Q: A phenylalanine sits on a helix in the middle of this site, with other nonpolar side chains around it. What does a nanobody need to bind there?

The target is a DUF1330 domain-containing protein from Flavobacteriaceae: MSQSYIEVTPEKFKEFIDFEIEGPFQMLNLLKFKEKVNETGTSGAEAYLEYMKAATPFFQDSKAKIIFNGKPMFNIIGPENHLEWDKVLIVEYASKQDFLGMITKEGYPGHLRTRALEDSRLILCTS

The starting nanobody is: QGQLVESGGGLVQPGGSLRLSCADAGSIAKYDILAWYRQAPGKERELVARILSSGDADYADFVKGRFTISRDNAKSTLYLQMNSLKPEDTAMYYCARFEVVAGFLERYWGQGTRVTVSA

Predicted structure:
Amino acid sequence: MSQSYIEVTPEKFKEFIDFEIEGPFQMLNLLKFKEKVNETGTSGAEAYLEYMKAATPFFQDSKAKIIFNGKPMFNIIGPENHLEWDKVLIVEYASKQDFLGMITKEGYPGHLRTRALEDSRLILCTS
Amino acid sequence: QGQLVESGGGLVQPGGSLRLSCADAGSIAKYDILAWYRQAPGKERELVARILSSGDADYADFVKGRFTISRDNAKSTLYLQMNSLKPEDTAMYYCARFEVVAGFLERYWGQGTRVTVSA
């Protein structure tokens, strides 16, 4: 049974807080949607769209930029007959404080993200 | 487990200064994110300033350099130095800490201290 990763742990959050980065960075999201979300009766893809709609004001307020939003189509290198991810999303933040401001703001809809996902990776990148 | 307790509020004239304190009976060194919020009568609580355990700080736009957040781990105290106070700064001021609980970032409040700025 493979392990799934959806929510941050206290230990990883502390690592992020302690990680020194001053300028813009990108958050790479690798996302696998649930087939069906029991709470809503919708697909995981539909539930993730609801999360994105609810999160849009928070992204805008934080000056976050979606710089890539794509659907994996085919592994050139990877498991045959299987795509691990349903969506690749890359969001650029101007600073760590801008990202933290977004996720600490009252009403940020993190629970909507969690319930849509079967698995994910959230990977901090710089260019 | 900590209980955050604010102090240092009071009545001050426009242009005056106050220093707010927020203490925890334990140590604040363990908290990755600490913040000051305020709530004016009839309004929502709003962020004033946030400080990370690294010392990195961020401020709401309305602060415009008038307030400084700082932390003193040796005294287990979070501070907000407020200068050039205006009547619109009148509010209940709260310190807050953030903690990841069951995969979500949870915010915990102090009891608040009142600041009144009036002529």

A: All structures and binding effects here are computed, not measured. That phenylalanine is the target's F13, and the binder's CDR1 and CDR3 loops both meet it. Numbering runs sequentially along each chain, with no antibody scheme, and substitutions are always in the binder.

Q: What does V100->W do in CDR3?

A: V100 rests against the target's V8, P10 and F13. The variant ranks about level with the start, which remains the running best. Tryptophan reaches the same residues, so this nonpolar patch seems to accept extra bulk without rewarding it.

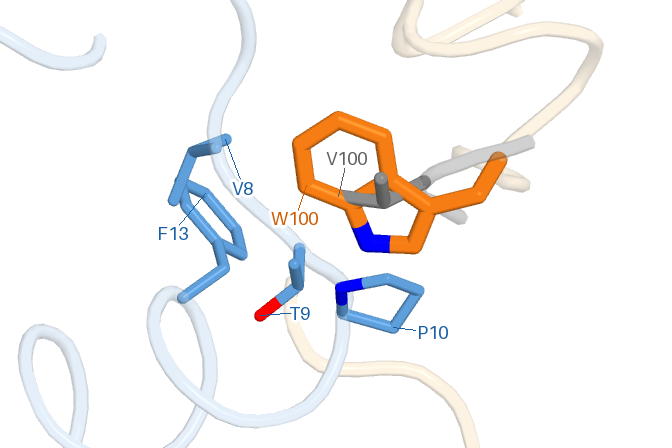
V100->W, with the old side chain gray, the new one orange, and target V8, T9, P10 and F13 blue. These views use one predicted model apiece and draw its polar contacts as dashes; only those that persist from model to model count as bonds in the text.

Q: And D32->N with F98->S?

A: D32 in CDR1 lies against target K14 and I17, and F98 in CDR3 against target T104. The pair comes out far behind in the prediction, and the binder cannot be placed reliably. Losing either the negative charge near a lysine or the aromatic ring could be responsible.

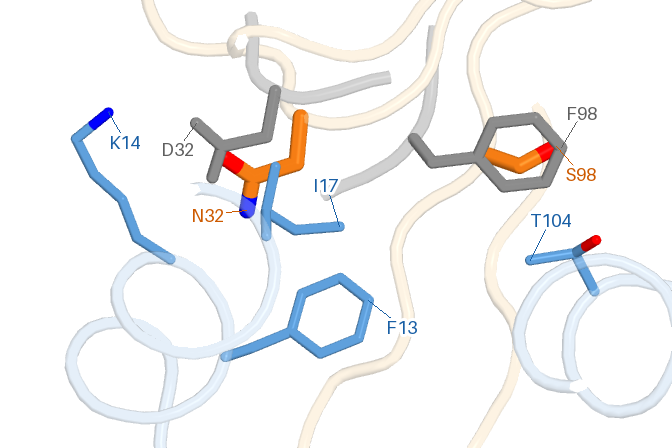
D32->N and F98->S beside target F13, K14, I17 and T104.

Q: What about S53->K in CDR2?

A: S53 only grazes target I17 and D18. This variant is predicted to bind worse. The new lysine sits near the target's K14, so repulsion between positive charges is the likely cost.

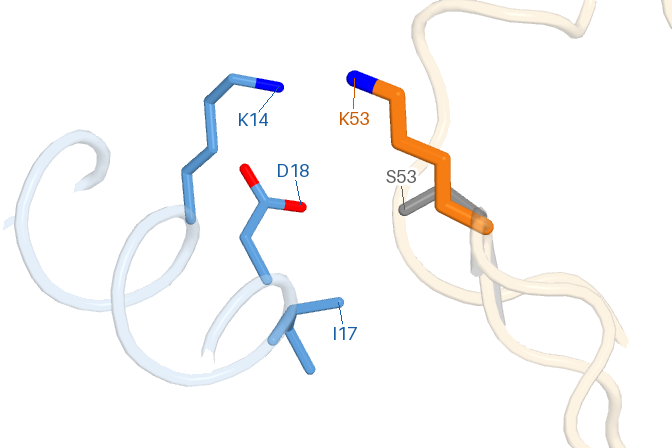
S53->K near target K14, I17 and D18.

Q: How does D58->V fare?

A: D58, also in CDR2, leans on target Q97. The modelled interaction gets stronger, and V58 joins the running best. Valine keeps that contact, although binder L105 loses touch with target T104. An uncharged side chain may be easier to shield from water here than a carboxylate.

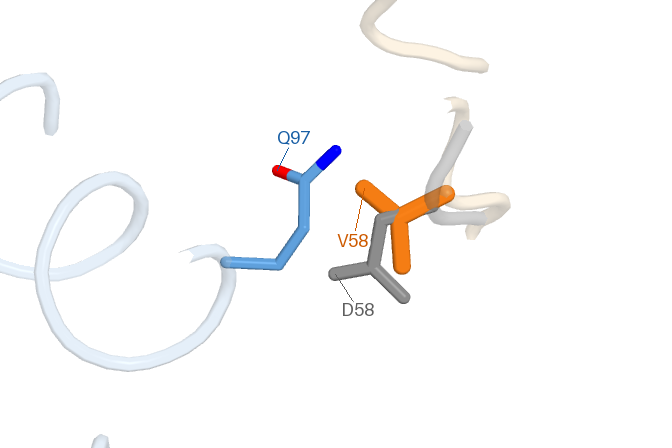
D58->V next to target Q97.

Q: What happens with R50->K and V100->I?

A: R50 in CDR2 hydrogen-bonds to the backbone and side chain of target Q97, while V100 covers the patch around target P10. The variant ranks far worse than the running best. Isoleucine keeps valine's contacts and binder L105 regains target T104, but lysine only skims the surface. The lost hydrogen bonds are the likelier cause, since lysine has arginine's charge without its reach or its spread of donors.

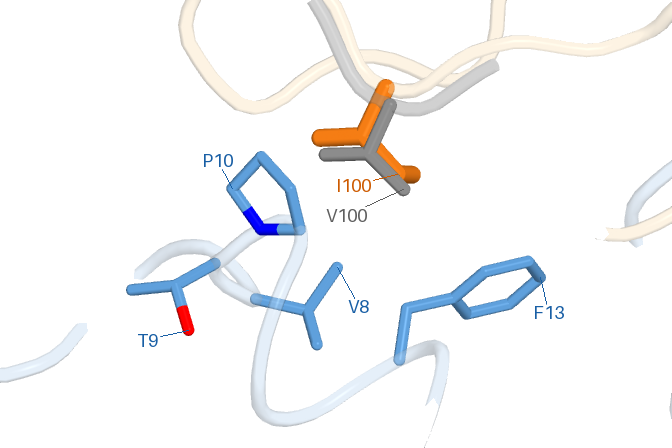
V100->I against target V8, T9, P10 and F13.

Q: And S54->T with A102->R?

A: S54 in CDR2 hardly reaches target I17, and A102 in CDR3 hardly reaches target E7. This pair is predicted to bind better, and both are carried forward. Threonine now settles against I17, plausibly through its added methyl group, while arginine stays marginal. That points to T54, though neither is tested alone.

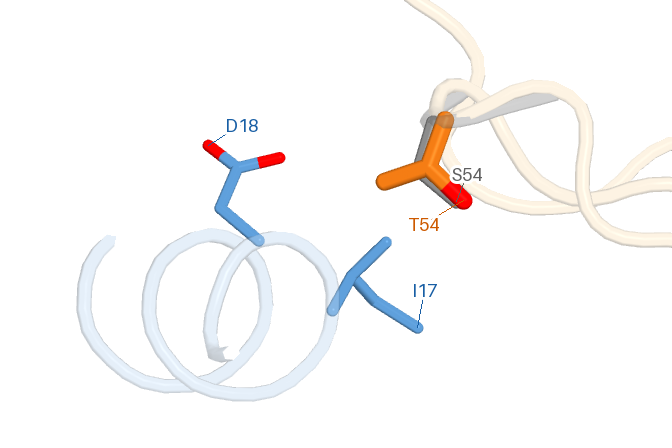
S54->T beside target I17 and D18.

Q: What about V100->M with G103->F?

A: V100 sits on its nonpolar patch, and G103, further along CDR3, just brushes target E7 and V8. The variant is expected to be a weaker binder. Methionine keeps the patch and phenylalanine meets E7, but binder I33 loses target I17 and L100, and binder F104 loses target H111. Added bulk, or the loss of a flexible glycine, may shift how the loops sit.

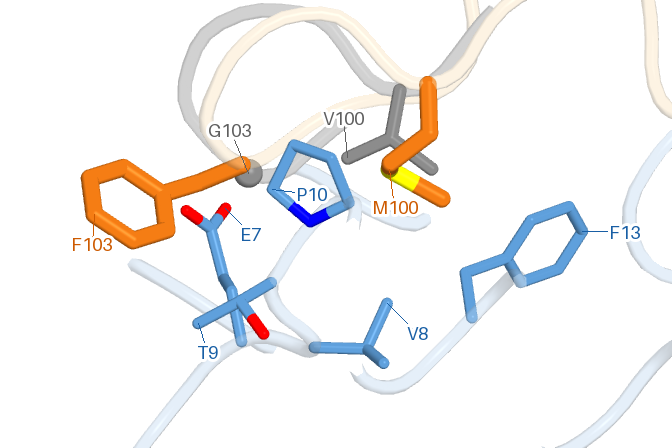
V100->M and G103->F with target E7, V8, P10 and F13.

Q: How do L105->F and R107->Y do?

A: In CDR3, L105 contacts target F13, I103 and T104. R107 hydrogen-bonds to the backbone of that threonine and forms a salt bridge with target E106. The variant ranks worse. Phenylalanine keeps leucine's partners and tyrosine bonds to the target backbone from T104 to E106, but the salt bridge goes, as does binder D56's bond to target Q97. The rings may nudge the binder out of position.

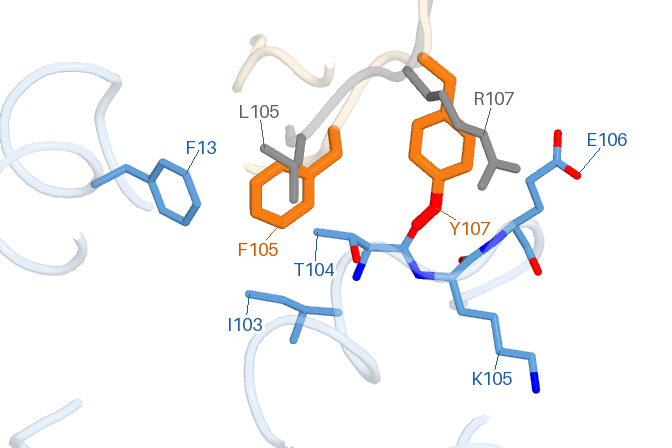
L105->F and R107->Y with target F13 and I103 through E106.

Q: And I33->Q with F104->D?

A: I33 in CDR1 nestles among target F13, I17 and L100, and the binder's F104 in CDR3 lies on target G110, H111 and T114. The prediction puts this variant far behind, with no trustworthy bound arrangement. Both substitutions put polar groups where nonpolar ones made contact, which probably makes burial costly.

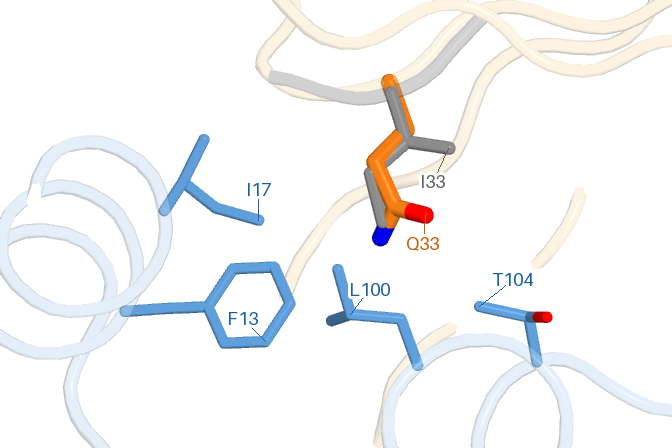
I33->Q among target F13, I17, L100 and T104.

Q: What comes of L105->V with R107->S?

A: L105 spans target F13, I103 and T104, and R107 holds target T104 and E106. Predicted binding is about unchanged, so the running best stays. Valine retains only I103, and serine makes no lasting contact. The contacts do not explain why so much loss is tolerated.

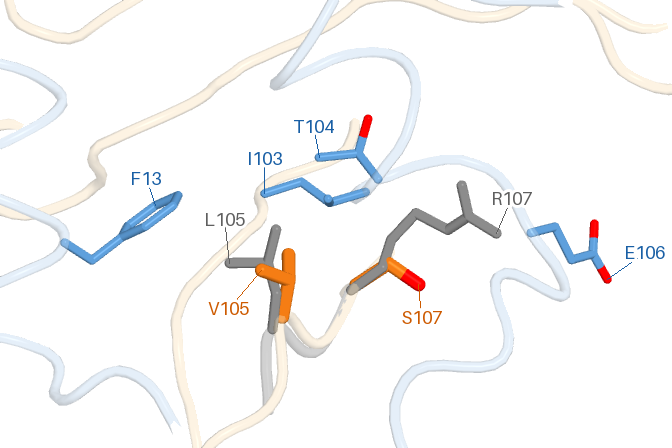
L105->V and R107->S near target F13, I103, T104 and E106.

Q: And L52->F with R107->N?

A: L52 in CDR2 fits between target I17, Q97 and L100, while R107 pairs with target E106. The variant is predicted to bind far worse, and its position on the target is uncertain. Since the arginine can be spared in the previous variant, a ring crowding leucine's space is the likelier problem.

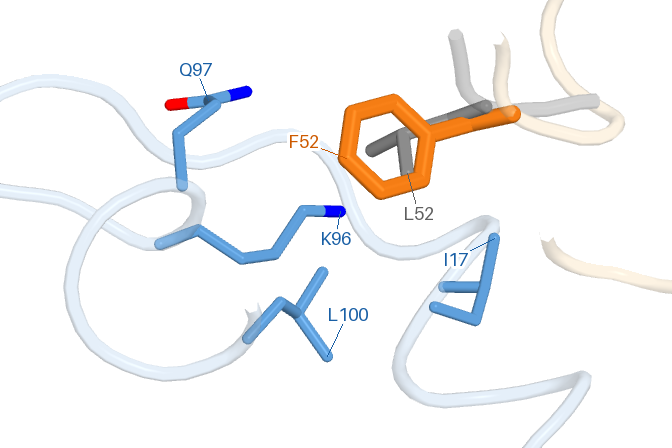
L52->F among target I17, K96, Q97 and L100.

Q: What about R50->I with A57->R?

A: R50 hydrogen-bonds to target Q97, which A57 in CDR2 scarcely meets. This variant ranks far worse, and no dependable complex emerges. Isoleucine's side chain cannot make those bonds, a plausible cause, though the bulky new arginine may contribute.

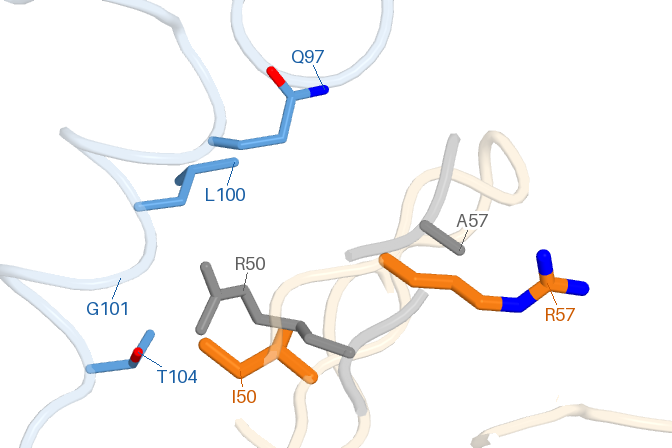
R50->I and A57->R near target Q97, L100, G101 and T104.

Q: How about F98->Q with R107->K?

A: Both old residues touch target T104, and R107 also bridges to target E106. The modelled interaction gets weaker. Glutamine still meets T104, and lysine keeps the hydrogen bond and salt bridge, but binder I33 loses target I17 and L100. Perhaps the F98 ring helps support that packing.

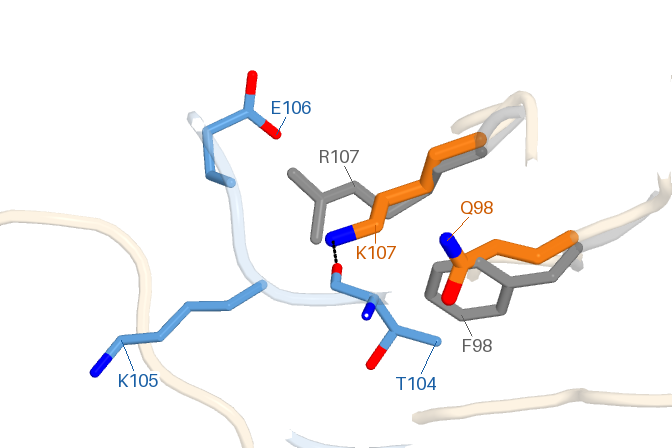
F98->Q and R107->K beside target T104, K105 and E106.

Q: And L52->V with R107->H?

A: L52 touches target I17, Q97 and L100, and R107 engages target T104 and E106. This is expected to be a far weaker binder. Valine reaches only I17, and histidine keeps the backbone bond without the salt bridge. Binder I33 also loses L100, and binder D56 its bond to Q97. Valine is probably too short to fill leucine's place.

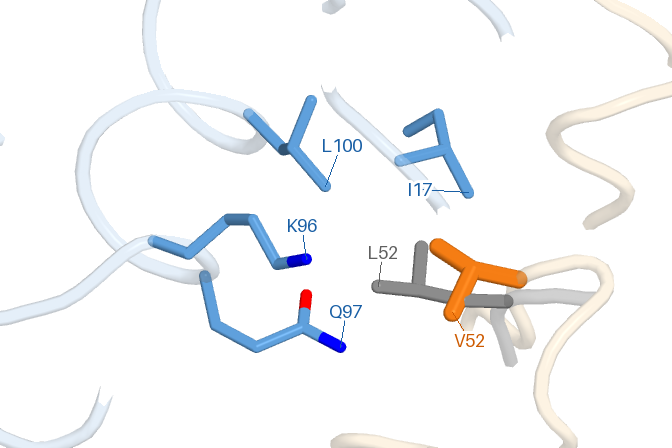
L52->V among target I17, K96, Q97 and L100.

Q: What do V100->I and F104->L do together?

A: V100 lies on target V8, P10 and F13, and binder F104 on target G110, H111 and T114. The pair comes out ahead in the prediction and becomes the running best. Isoleucine keeps the same partners, while leucine keeps G110 and H111. A snugger fit is possible, but the contacts do not explain the gain, and neither substitution can be credited alone.

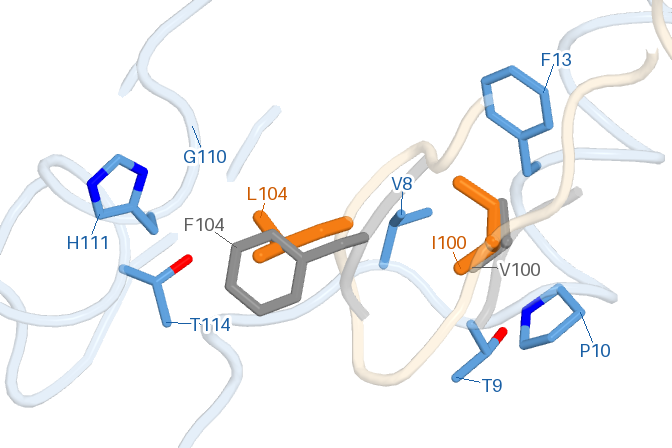
V100->I and F104->L with target V8, P10, F13, G110, H111 and T114.

Q: And L104->T with R107->S?

A: Binder L104 rests on target G110 and H111, and R107 links to target T104 and E106. The variant is predicted to bind worse. The new threonine only brushes target E7, and serine has no stable partner, although the binder's framework residue R45 picks up a salt bridge to E106. Since R107->S is tolerated alongside L105->V, the lost leucine packing is the likelier cause.

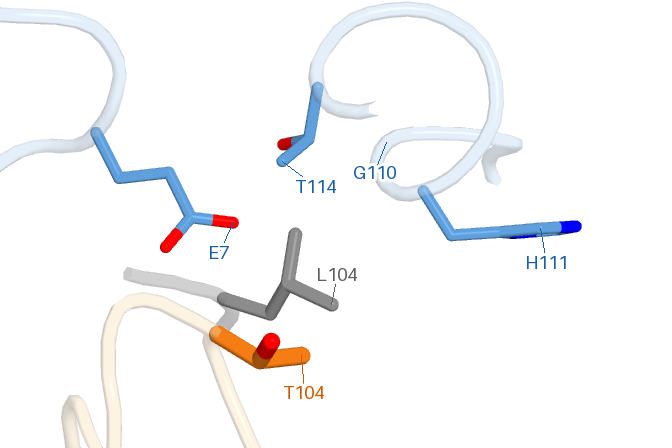
L104->T near target E7, G110, H111 and T114.

Q: What about R50->T with T54->F?

A: R50 bonds to target Q97, and T54 sits against target I17. The variant ranks far worse, with no convincing placement of the binder. Threonine is probably too short to replace arginine's bonds, and phenylalanine may also crowd I17.

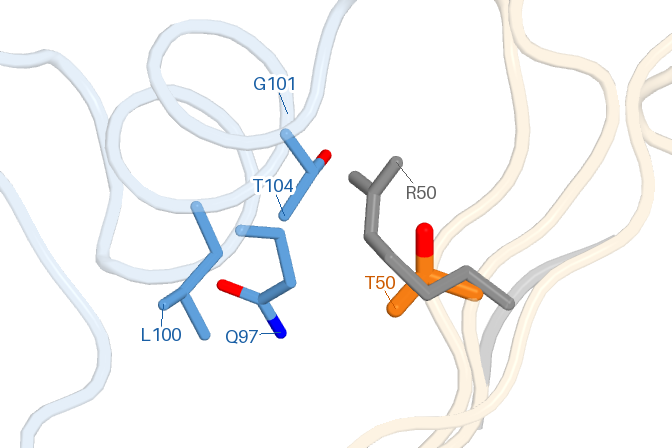
R50->T near target Q97, L100, G101 and T104.

Q: And D56->R with R102->M?

A: D56 in CDR2 hydrogen-bonds through its backbone to target Q97, while R102 makes only glancing contact with target E7. The modelled interaction weakens. R56 forms salt bridges with target E20 and E22 in place of the Q97 bond, and methionine remains peripheral. Salt bridges exposed to water may not repay that loss.

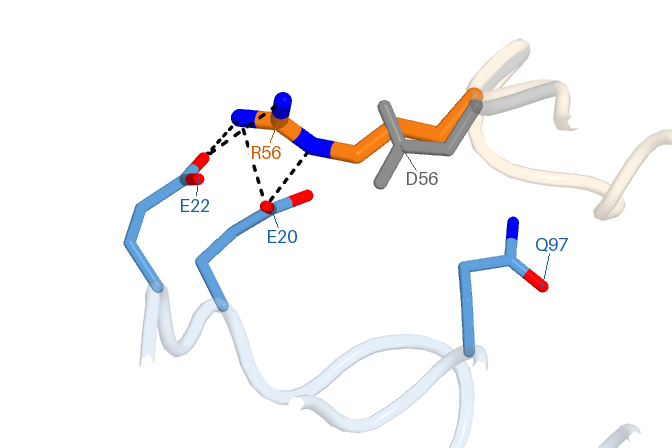
D56->R with target E20, E22 and Q97.

Q: Which design ranks best overall?

A: The one carrying S54->T, D58->V, V100->I, A102->R and F104->L. It is predicted to bind far better than the start, and its interface is modelled with confidence.

Its sequence is: QGQLVESGGGLVQPGGSLRLSCADAGSIAKYDILAWYRQAPGKERELVARILSTGDAVYADFVKGRFTISRDNAKSTLYLQMNSLKPEDTAMYYCARFEIVRGLLERYWGQGTRVTVSA

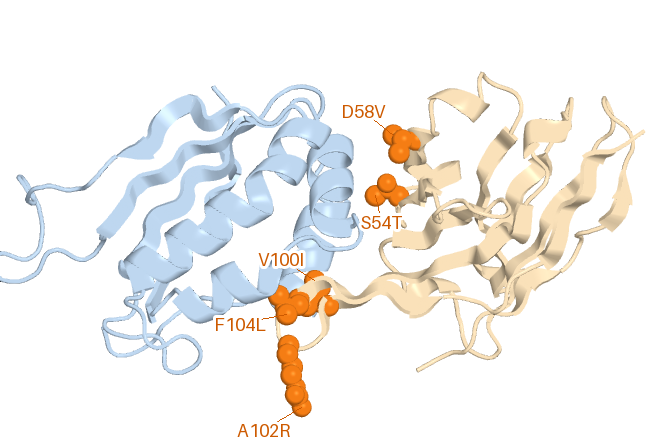
The final complex, with the target pale blue, the binder pale orange and the changed side chains as orange spheres.

Q: So what does this target want from a binder?

A: The predictions favor nonpolar cover over the target's F13, I17 and L100, with hydrogen bonds to its Q97. Binder I33 and L52 supply much of the cover, with D32 and T54 alongside. R50 and the backbone of D56 supply the bonds, and an uncharged valine at 58 gives the only gain traced to a single substitution.

In CDR3, they favor medium-sized aliphatic side chains: I100 on target V8, P10 and F13, and L104 on target G110 and H111. Binder F98 seems worth keeping aromatic. L105 and R107 look well connected, yet can shrink together with little predicted effect.

The predictions argue against replacing binder R50, resizing L52, putting polar residues at 33, 98 or 104, and placing a positive charge near target K14. All but the last of these rest on paired substitutions, so the blame is inferred.